# Design review: a minibinder against glutathione-specific gamma-glutamylcyclotransferase

The binder covers a surface of glutathione-specific gamma-glutamylcyclotransferase made of helix, strand and adjoining loops, where hydrophobic side chains lie among charged and polar ones. It is an 88-residue minibinder that meets this surface mainly through its first helix. All structures and changes in binding described here come from a computational assessment of predicted interfaces, not from measurement.

Target sequence: MDRAMEPAVLESKLSESETKFLWVFGYGSLCYKPGFEFNKAILGFVNGFQRRFWQGNVTHRGTKEQPGRVATLIEDSDGVVHGVAYAISGEAAIPYLNHRECQQGGYIAKIVDFHSEKGECFKVMIYVACPANEHWLGDSEIDDIAGEIISSKGPSGHNVEYLIRLAEFMRLHFPGKHDAHLFSLEDRVLALVKENQMCLDTLMGSGEGCITFIRRANSRETSPTQDRRNGRQDTFEGTTEGSSSRLRCLNI

Starting binder, which serves as the first lead: GDDDDLDGRSESDLSDRAYMIMILIIIKMMQAARQLGRPLTPEDVREILREVAREFPDFDPSEFDPEEMAGIRNYEQLRRYFLRLARR

Co-folded model of the target and the binder:
């Protein structure tokens, strides 16, 4: 009897009722190149940390002989770190996170409170480097860190690209928010690139795999921003849905 | 959207906090198994539960059975294990 057909309705209901998400907070390359499928993305911040380029990387942004410098978080009760929270299904998230931790080593997972720009608060997982891990570089003068960054490259591209794309993410999505360490490093790196007559476009590469969030335009808002010609419309609703079509199932 | 209110709370009975702790335990078990190069023993699981308890003061490791957990081989088995605990 029954119309043969309500599989789309049933499928939709099952999908909605059983979906749980792992929320992961990105504060480094995840901000512009997550490298995994995700169901939602929300801009915001976590408290109690500062972003620091104190972690060495010998696999993606450097080599054992010339380690790259990548971001980690340092506990600081007054600190704030801006970034992106991603909603990832457990099937897609666990193998990716395990792969990153196994290959990189020296990171621990923590659960902390994330605060969205709209005032929402919920738990997210962060990965932070343990001080004194095998590839920990620690604090150093900005000039020395910048020198290491301009000298390092790996299979994911030049270490300069890593820093610049993170700074661009911050300027685009968190204008006016403070991150003195990041922006002081950017200023010094750009000066060194110029002083050494390096080509920034070459260092930045093609940008393959990078993403950009689109903010939803509010037609009733008046912006004091200069209206440069712009073929791109910013659209953002606090979430990004676009990555649910190919979730991988992996055995652990 | 309403990112704090995952719709998966209806029949599963896992709070958002419990779900995140479950995932954290899964990740620590995967890390340990890869680092050790062998299946986990119950003692390996006990150490993982102690690590989680150090990170989350309200977490009670005595609610978990390391003997049963050491037999878990994939995400779906661990997810089912946690759901059984939540219904209890």
């Amino acid at each position: 009897m029954d119309r043969a057909m309500e599989p789309a309705v049933l499928e939709s209901k099952l999908s909605e009722s059983e979906t749980k998400f792992l929320w992961v907070f990105g504060y480094g390359s995840l901000c512009y190149k997550p490298g995994f499928e995700f169901n939602k993305a929300i801009l915001g911040f976590v408290n109690g940390f500062q972003r620091r380029f104190w972690q060495g990387n010998v696999t993606h942004r450097g080599t054992k002989e010339q380690p790259g410098r990548v971001a980690t978080l340092i506990e600081d009760s007054d600190g704030v770190v801006h970034g992106v929270a991603y909603a990832i299904s457990g099937e897609a998230a666990i193998p990716y996170l395990n792969h990153r931790e196994c290959q990189q080593g020296g990171y621990i997972a923590k659960i902390v409170d994330f605060h969205s720009e709209k005032g929402e608060c919920f738990k997210v997982m962060i990965y932070v480097a343990c001080p004194a891990n095998e590839h920990w570089l620690g604090d150093s003068e900005i000039d020395d860190i910048a020198g290491e960054i301009i000298s390092s490259k790996g299979p994911s591209g030049h270490n300069v690209e890593y820093l610049i794309r993170l700074a661009e993410f911050m300027r685009l999505h968190f204008p006016g928010k403070h991150d003195a360490h990041l922006f002081s490093l950017e200023d010094r790196v750009l000066a060194l690139v110029k002083e050494n007559q390096m080509c920034l476009d070459t260092l930045m590469g093609s940008g393959e795999g990078c993403i950009t969030f689109i903010r939803r335009a509010n037609s009733r808002e008046t912006s004091p921003t200069q209206d440069r010609r712009n073929g791109r419309q910013d659209t953002f609703e606090g979430t990004t849905e676009g990555s649910s079509s190919r979730l991988r199932c992996l055995n652990i | 959207g309403d990112d704090d209110d995952l719709d998966g709370r209806s029949e599963s009975d896992l709070s958002d906090r419990a779900y995140m702790i479950m995932i954290l335990i899964i990740i620590k078990m995967m890390q340990a198994a890869r680092q050790l190069g062998r299946p986990l023993t119950p003692e390996d699981v006990r150490e993982i539960l102690r690590e989680v308890a150090r990170e989350f003061p309200d977490f009670d490791p005595s609610e978990f059975d390391p003997e049963e957990m050491a037999g878990i081989r994939n995400y779906e088995q661990l997810r089912r294990y946690f759901l059984r605990l939540a219904r209890r």

## 1. M20D and I27S

Substituting M20D and I27S together in the binder's first helix is predicted to weaken binding. In the starting design, M20 rests against target L22, I111, K123, V124 and M125, while I27 covers target M125 and Y127. The variant cannot be placed reliably, so its contacts are unknown. A charge and a small hydroxyl group probably suit these largely nonpolar strands poorly, though the blame cannot be divided between them.

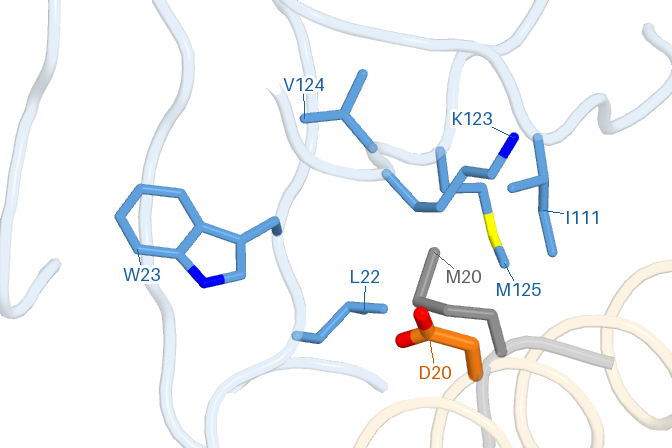
M20D near target L22, I111 and M125, with the old side chain in gray, the new one in orange and target residues in blue. These views use one predicted model apiece and draw its polar contacts as dashes; the discussion ignores those that don't recur across predictions.

## 2. I23L

Predicted affinity increases with I23L, also in the first helix. Isoleucine touches target L22; leucine keeps that contact and reaches target I94 as the binder shifts. The side chains are the same size, but leucine branches farther from the backbone, which may help it span from the target's strand to its helix. This variant becomes the current lead.

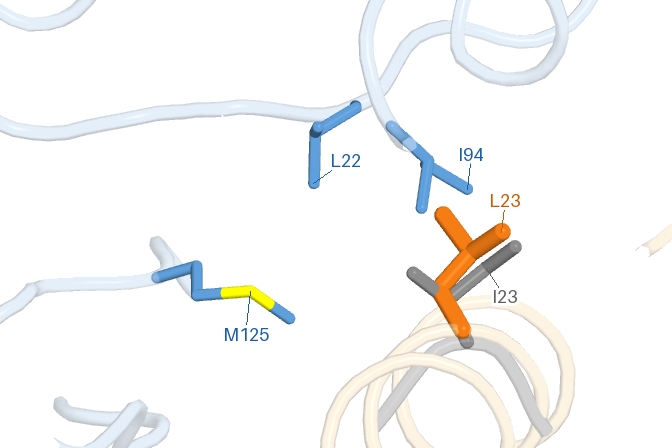
I23L beside target L22, I94 and M125, with the old binder superimposed on the new placement.

## 3. Y19Q

Y19Q is predicted to weaken binding greatly. In the current lead, this first-helix tyrosine lies against target K20 and F21, where a loop enters a strand. With glutamine, no dependable binding arrangement emerges. Glutamine can form hydrogen bonds but lacks the broad ring that probably fits against this part of the target. Y19 stays.

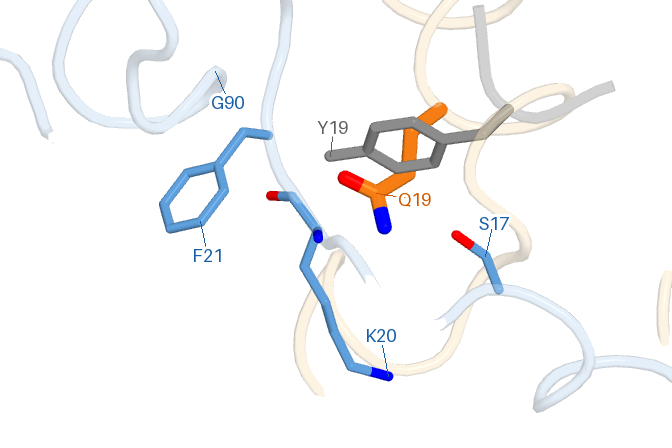
Y19Q with target S17, K20, F21 and G90.

## 4. Y19R and M20Q

With Y19R and M20Q combined, predicted affinity decreases sharply. The substitutions replace both the ring on target K20 and F21 and the methionine nestled among target L22, I111, V124 and M125. Where the variant sits is uncertain. Loss of nonpolar packing at neighboring helix positions is a likely cause, but this trial isolates neither substitution, and neither is kept.

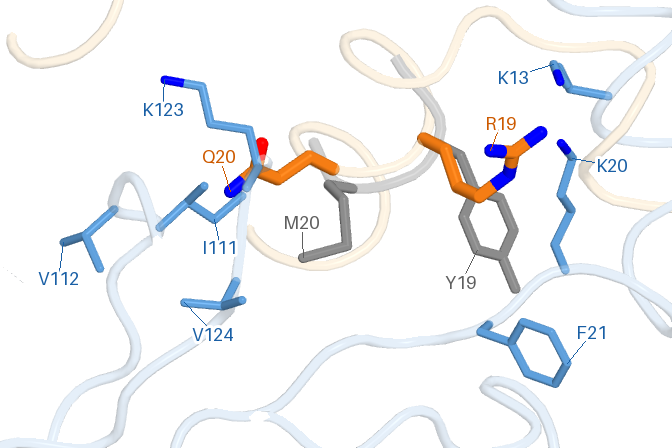
Y19R and M20Q near target K20, F21, I111 and V124, with the variant superimposed on the earlier design's placement.

## 5. A53M

A53M, in the binder's second helix, leaves predicted affinity essentially unchanged. Neither alanine nor methionine makes a consistent contact with the target, although the binder moves. Extra hydrophobic bulk seems to offer little when it has no target surface to meet, and the current lead keeps A53.

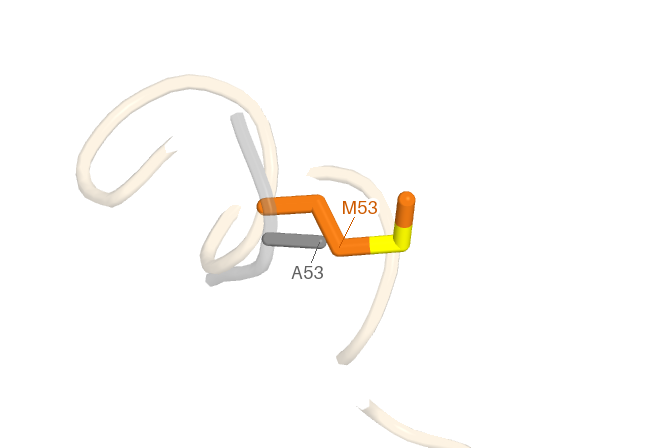
A53M, with the old binder overlaid on the new placement and no target residue near enough to show.

## 6. Y19R

On its own, Y19R is predicted to weaken binding severely. The tyrosine that lies on target K20 and F21 is gone, and the complex has no well-defined arrangement. Because binder M20 is intact this time, the change at position 19 is enough for a large loss. Arginine may be a poor match for the ring's shape, and it also brings positive charge toward target K20. The substitution is dropped.

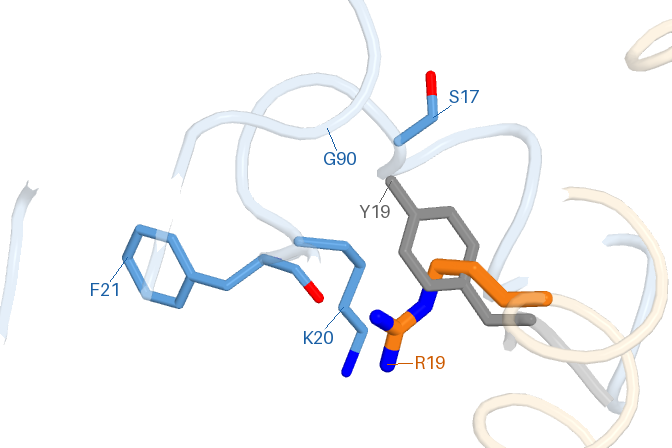
Y19R near target S17, K20, F21 and G90, with the variant overlaid on the earlier design's placement.

## 7. L24H

Predicted affinity decreases steeply with L24H. The leucine projects from the first helix onto target strand residues A109, I111 and M125, whereas the histidine variant cannot be positioned with confidence. A flat ring with polar nitrogens is probably costly to bury against side chains that offer it no good hydrogen-bond partner. L24 is retained.

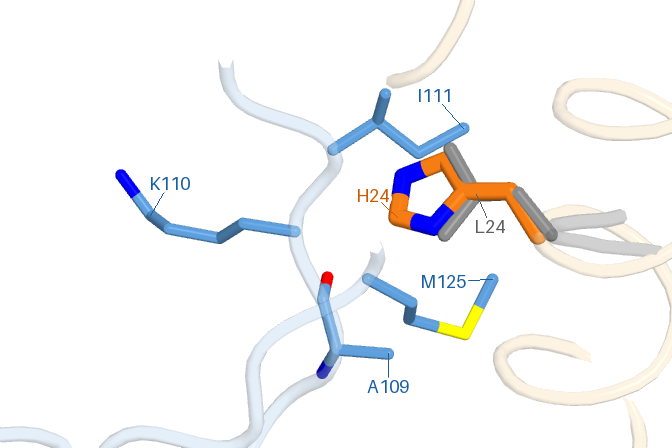
L24H against target A109, K110, I111 and M125, with the variant superimposed on the earlier design's placement.

## 8. I27V

I27V is predicted to strengthen binding greatly. In the current lead, isoleucine touches target M125; the smaller valine, in a repositioned binder, fits against target L97, A109, M125 and Y127. Elsewhere, binder L23 trades target I94 for L97, binder M30 and Q31 gain contact with target E101, and binder Y75 leaves target E91.

Trimming the side chain while keeping it hydrophobic may let the whole first helix settle more snugly. Serine in trial 1 is smaller still, but it is polar and comes paired with M20D, so it is no clean test of size. I27V joins I23L in the current lead.

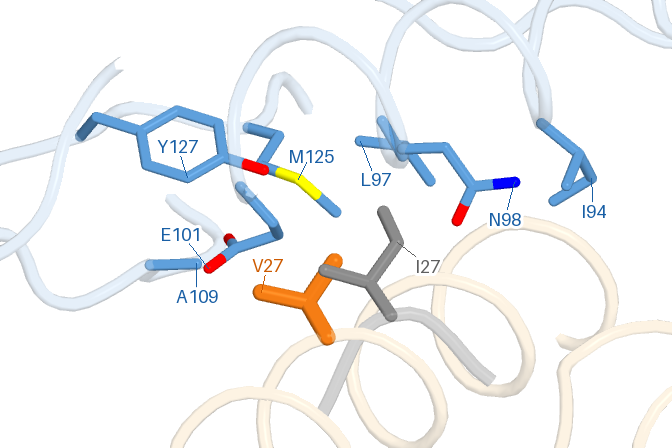
I27V among target L97, A109, M125, Y127 and their neighbors.

## 9. F56N

Predicted affinity increases with F56N, in the loop after the binder's second helix. Phenylalanine leans on target I111, which asparagine only grazes. Meanwhile, binder K28 gains a hydrogen bond to the backbone of target A109 and binder E55 forms a salt bridge with target K110, although binder R34 loses its salt bridge with target E101. Removing the bulky ring may give the new polar interactions room to form, so the benefit appears indirect. F56N is carried forward.

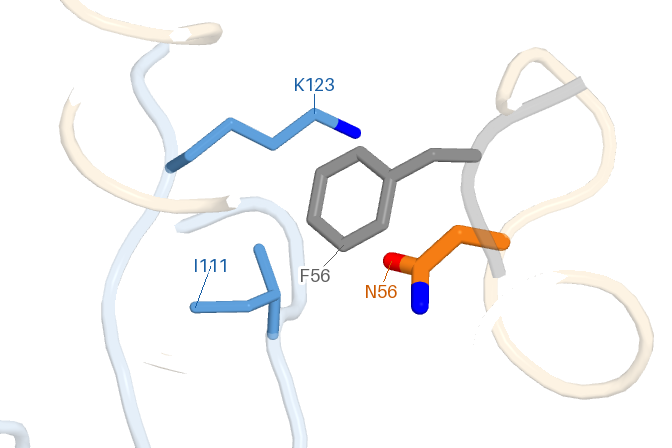
F56N beside target I111 and K123.

## 10. K28I

K28I, in the first helix, is predicted to weaken binding. Lysine donates a hydrogen bond to the backbone of target A109, while isoleucine finds no lasting partner. The binder also shifts: its M30 loses target E101, and its E55 comes near the similarly charged target E75. Lysine's reach and terminal amine appear more useful here than added hydrophobicity, and K28 stays.

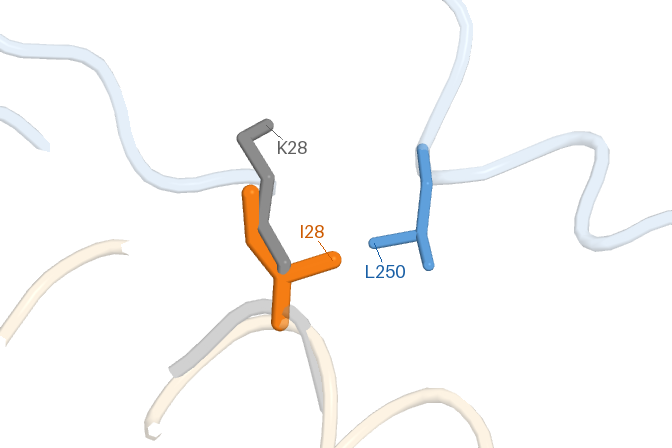
K28I with target L250, the old binder overlaid on the new placement.

## 11. Y19R

Tried in the current lead, which now includes I27V and F56N, Y19R produces a large decrease in predicted affinity. Arginine forms a hydrogen bond to the backbone of target F21, but the tyrosine's packing against target K20 and F21 is lost. In the shifted complex, binder L23 and M30 lose target L97 and E101 respectively, while binder V27 gains target M125 and binder L83 gains target L14. The new contacts apparently cannot make up for the ring, which agrees with the glutamine result. Tyrosine remains.

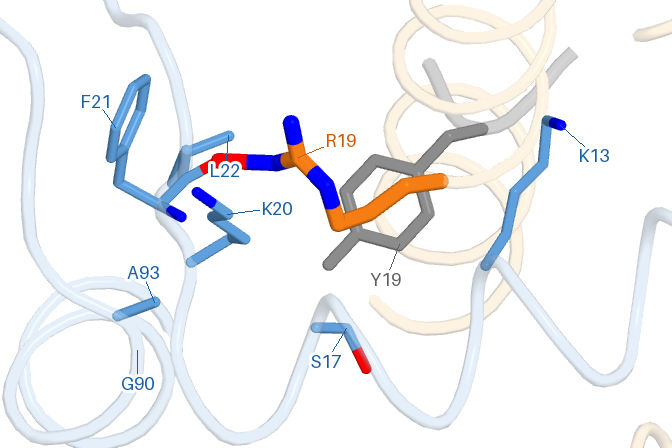
Y19R surrounded by target residues including K20, F21, L22 and A93.

## 12. N74T and L85K

Together, N74T in a binder loop and L85K in the fourth helix have no appreciable effect on predicted binding. Threonine touches target S245 and R246, where asparagine has no regular partner, and position 85 makes no stable target contact in either form. Binder V27, M29 and M30 also pick up target M125, L250 and L97 respectively. The contacts do not explain why these additions bring no gain. Neither substitution is adopted.

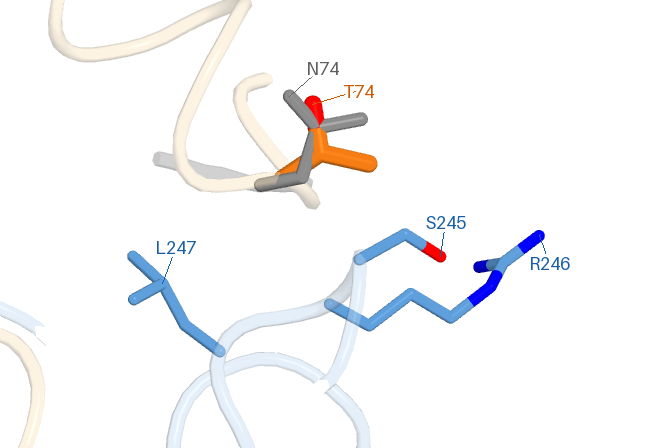
N74T near target S245, R246 and L247, with the old binder superimposed on the new placement.

## 13. R34K

Predicted affinity holds about level with R34K, late in the first helix. Arginine only brushes target E101 and C102 in the current lead; lysine, with the binder shifted, hydrogen-bonds to the backbone of target E101. Both side chains are long and positive, which may make them interchangeable at this edge of the site. The current lead keeps R34.

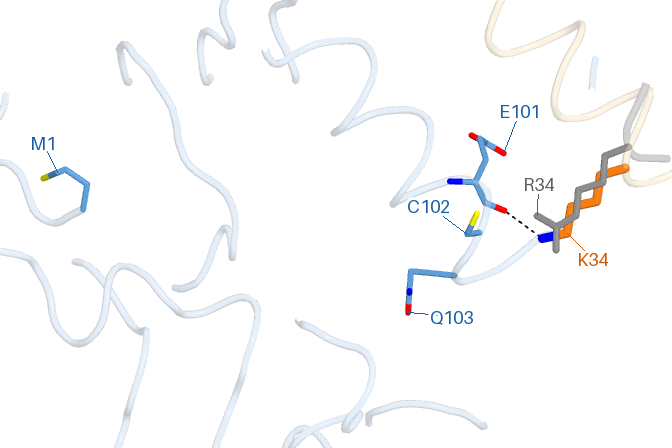
R34K with target M1, E101, C102 and Q103.

## 14. E76K

E76K reverses a charge in the binder's fourth helix and is predicted to leave binding much as it is. The binder's position changes, but neither glutamate nor lysine engages the target consistently, which probably accounts for the tolerance. E76 is retained.

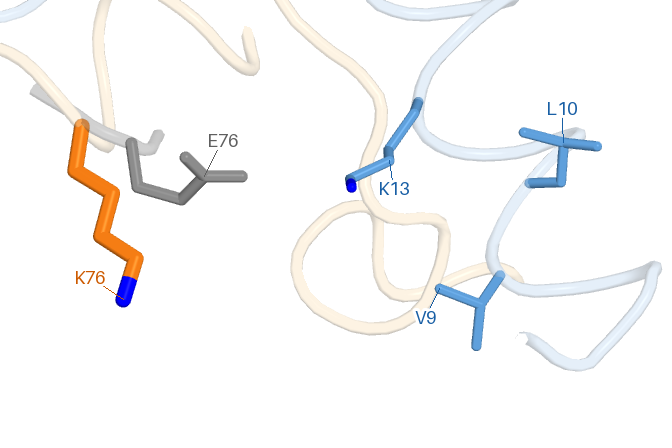
E76K with target V9, L10 and K13.

## 15. R17E and I26Y

The first-helix substitutions R17E and I26Y are together predicted to strengthen binding. Binder R17 sits near the likewise positive target K123, and glutamate removes that pairing without forming a persistent contact of its own. Binder I26 hardly reaches target I94, whereas tyrosine lies against target I94 and L97 and hydrogen-bonds to target N98.

A ring tipped with a hydroxyl seems well suited to this helical patch, where an amide adjoins nonpolar side chains. The gain could come from that fit, from reduced repulsion or from both, since neither substitution is tested alone. Both enter the current lead.

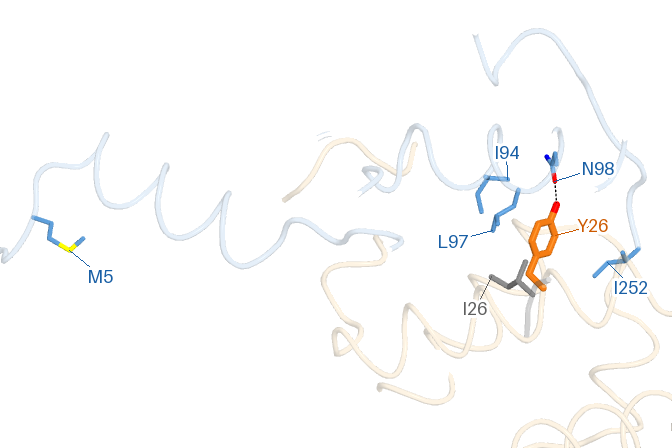
I26Y among target residues including I94, L97 and N98.

## 16. L14E and N74V

With the loop substitutions L14E and N74V, predicted affinity decreases. Binder L14 makes a backbone hydrogen bond to target K20 that is absent with glutamate, and position 74 has no consistent target contact before or after. As the binder shifts, its L83 replaces its Y75 against target I94. Glutamate has the same backbone groups as leucine, so the lost bond may reflect a change in loop shape or placement. The effects cannot be separated, and neither substitution is kept.

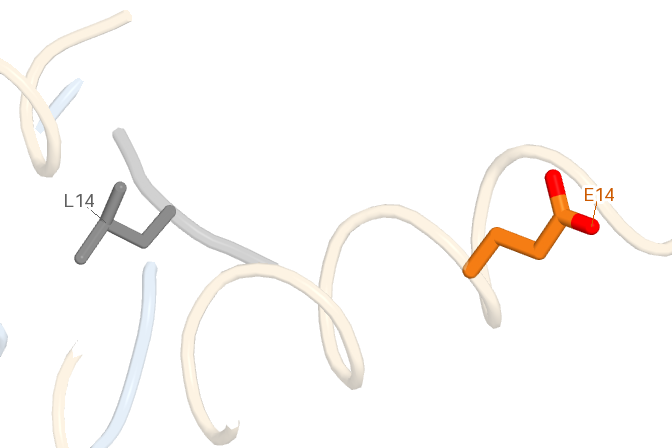
L14E, with the old binder superimposed on the new placement and no target residue within drawing distance.

## The best design and what the target favors

The best design is that of trial 15, carrying R17E, I23L, I26Y, I27V and F56N. It is predicted to bind far more strongly than the starting design, and its interface is modelled with confidence.

Final sequence: GDDDDLDGRSESDLSDEAYMIMLLIYVKMMQAARQLGRPLTPEDVREILREVARENPDFDPSEFDPEEMAGIRNYEQLRRYFLRLARR

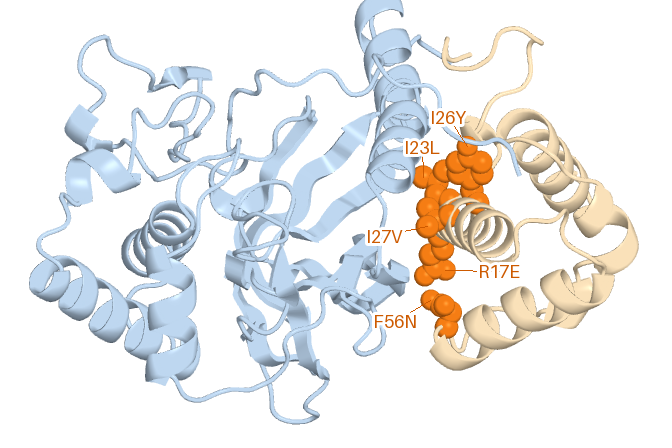
The whole final complex, with the target in pale blue, the binder in pale orange and the side chains that differ from the start as orange spheres.

The predictions favor a binder helix with a closely fitted hydrophobic face. It presents tyrosine at position 19 to target K20 and F21, methionine at 20 to target L22, W23, I111, V124 and M125, and leucine at 24 to the target strand from A109 to I111. Shape matters along this face: leucine is preferred to isoleucine at 23, between target L22 and L97, and valine is strongly preferred to isoleucine at 27, against target L97 and Y127. Tyrosine at 26 extends the face to target I94 and N98, though its support is shared with the removal of positive charge at 17.

Around that core, the predictions favor polar partners. Binder K28 reaches the backbone of target A109, binder D16 and E55 pair with target K20 and K110 respectively, and binder Q31 and R34 engage target E101, with lysine serving about equally well at 34. The roles of binder D16, Q31 and E55 rest on modelled contacts alone. Asparagine is preferred to phenylalanine at 56, while the changes tried at 53 and 76, and N74T with L85K, make little difference.

The substitutions to avoid, on these predictions, are glutamine or arginine at 19, histidine at 24 and isoleucine at 28. Polar residues at 20, serine at 27 and the combination of L14E with N74V also look unfavorable, although that evidence comes only from paired substitutions.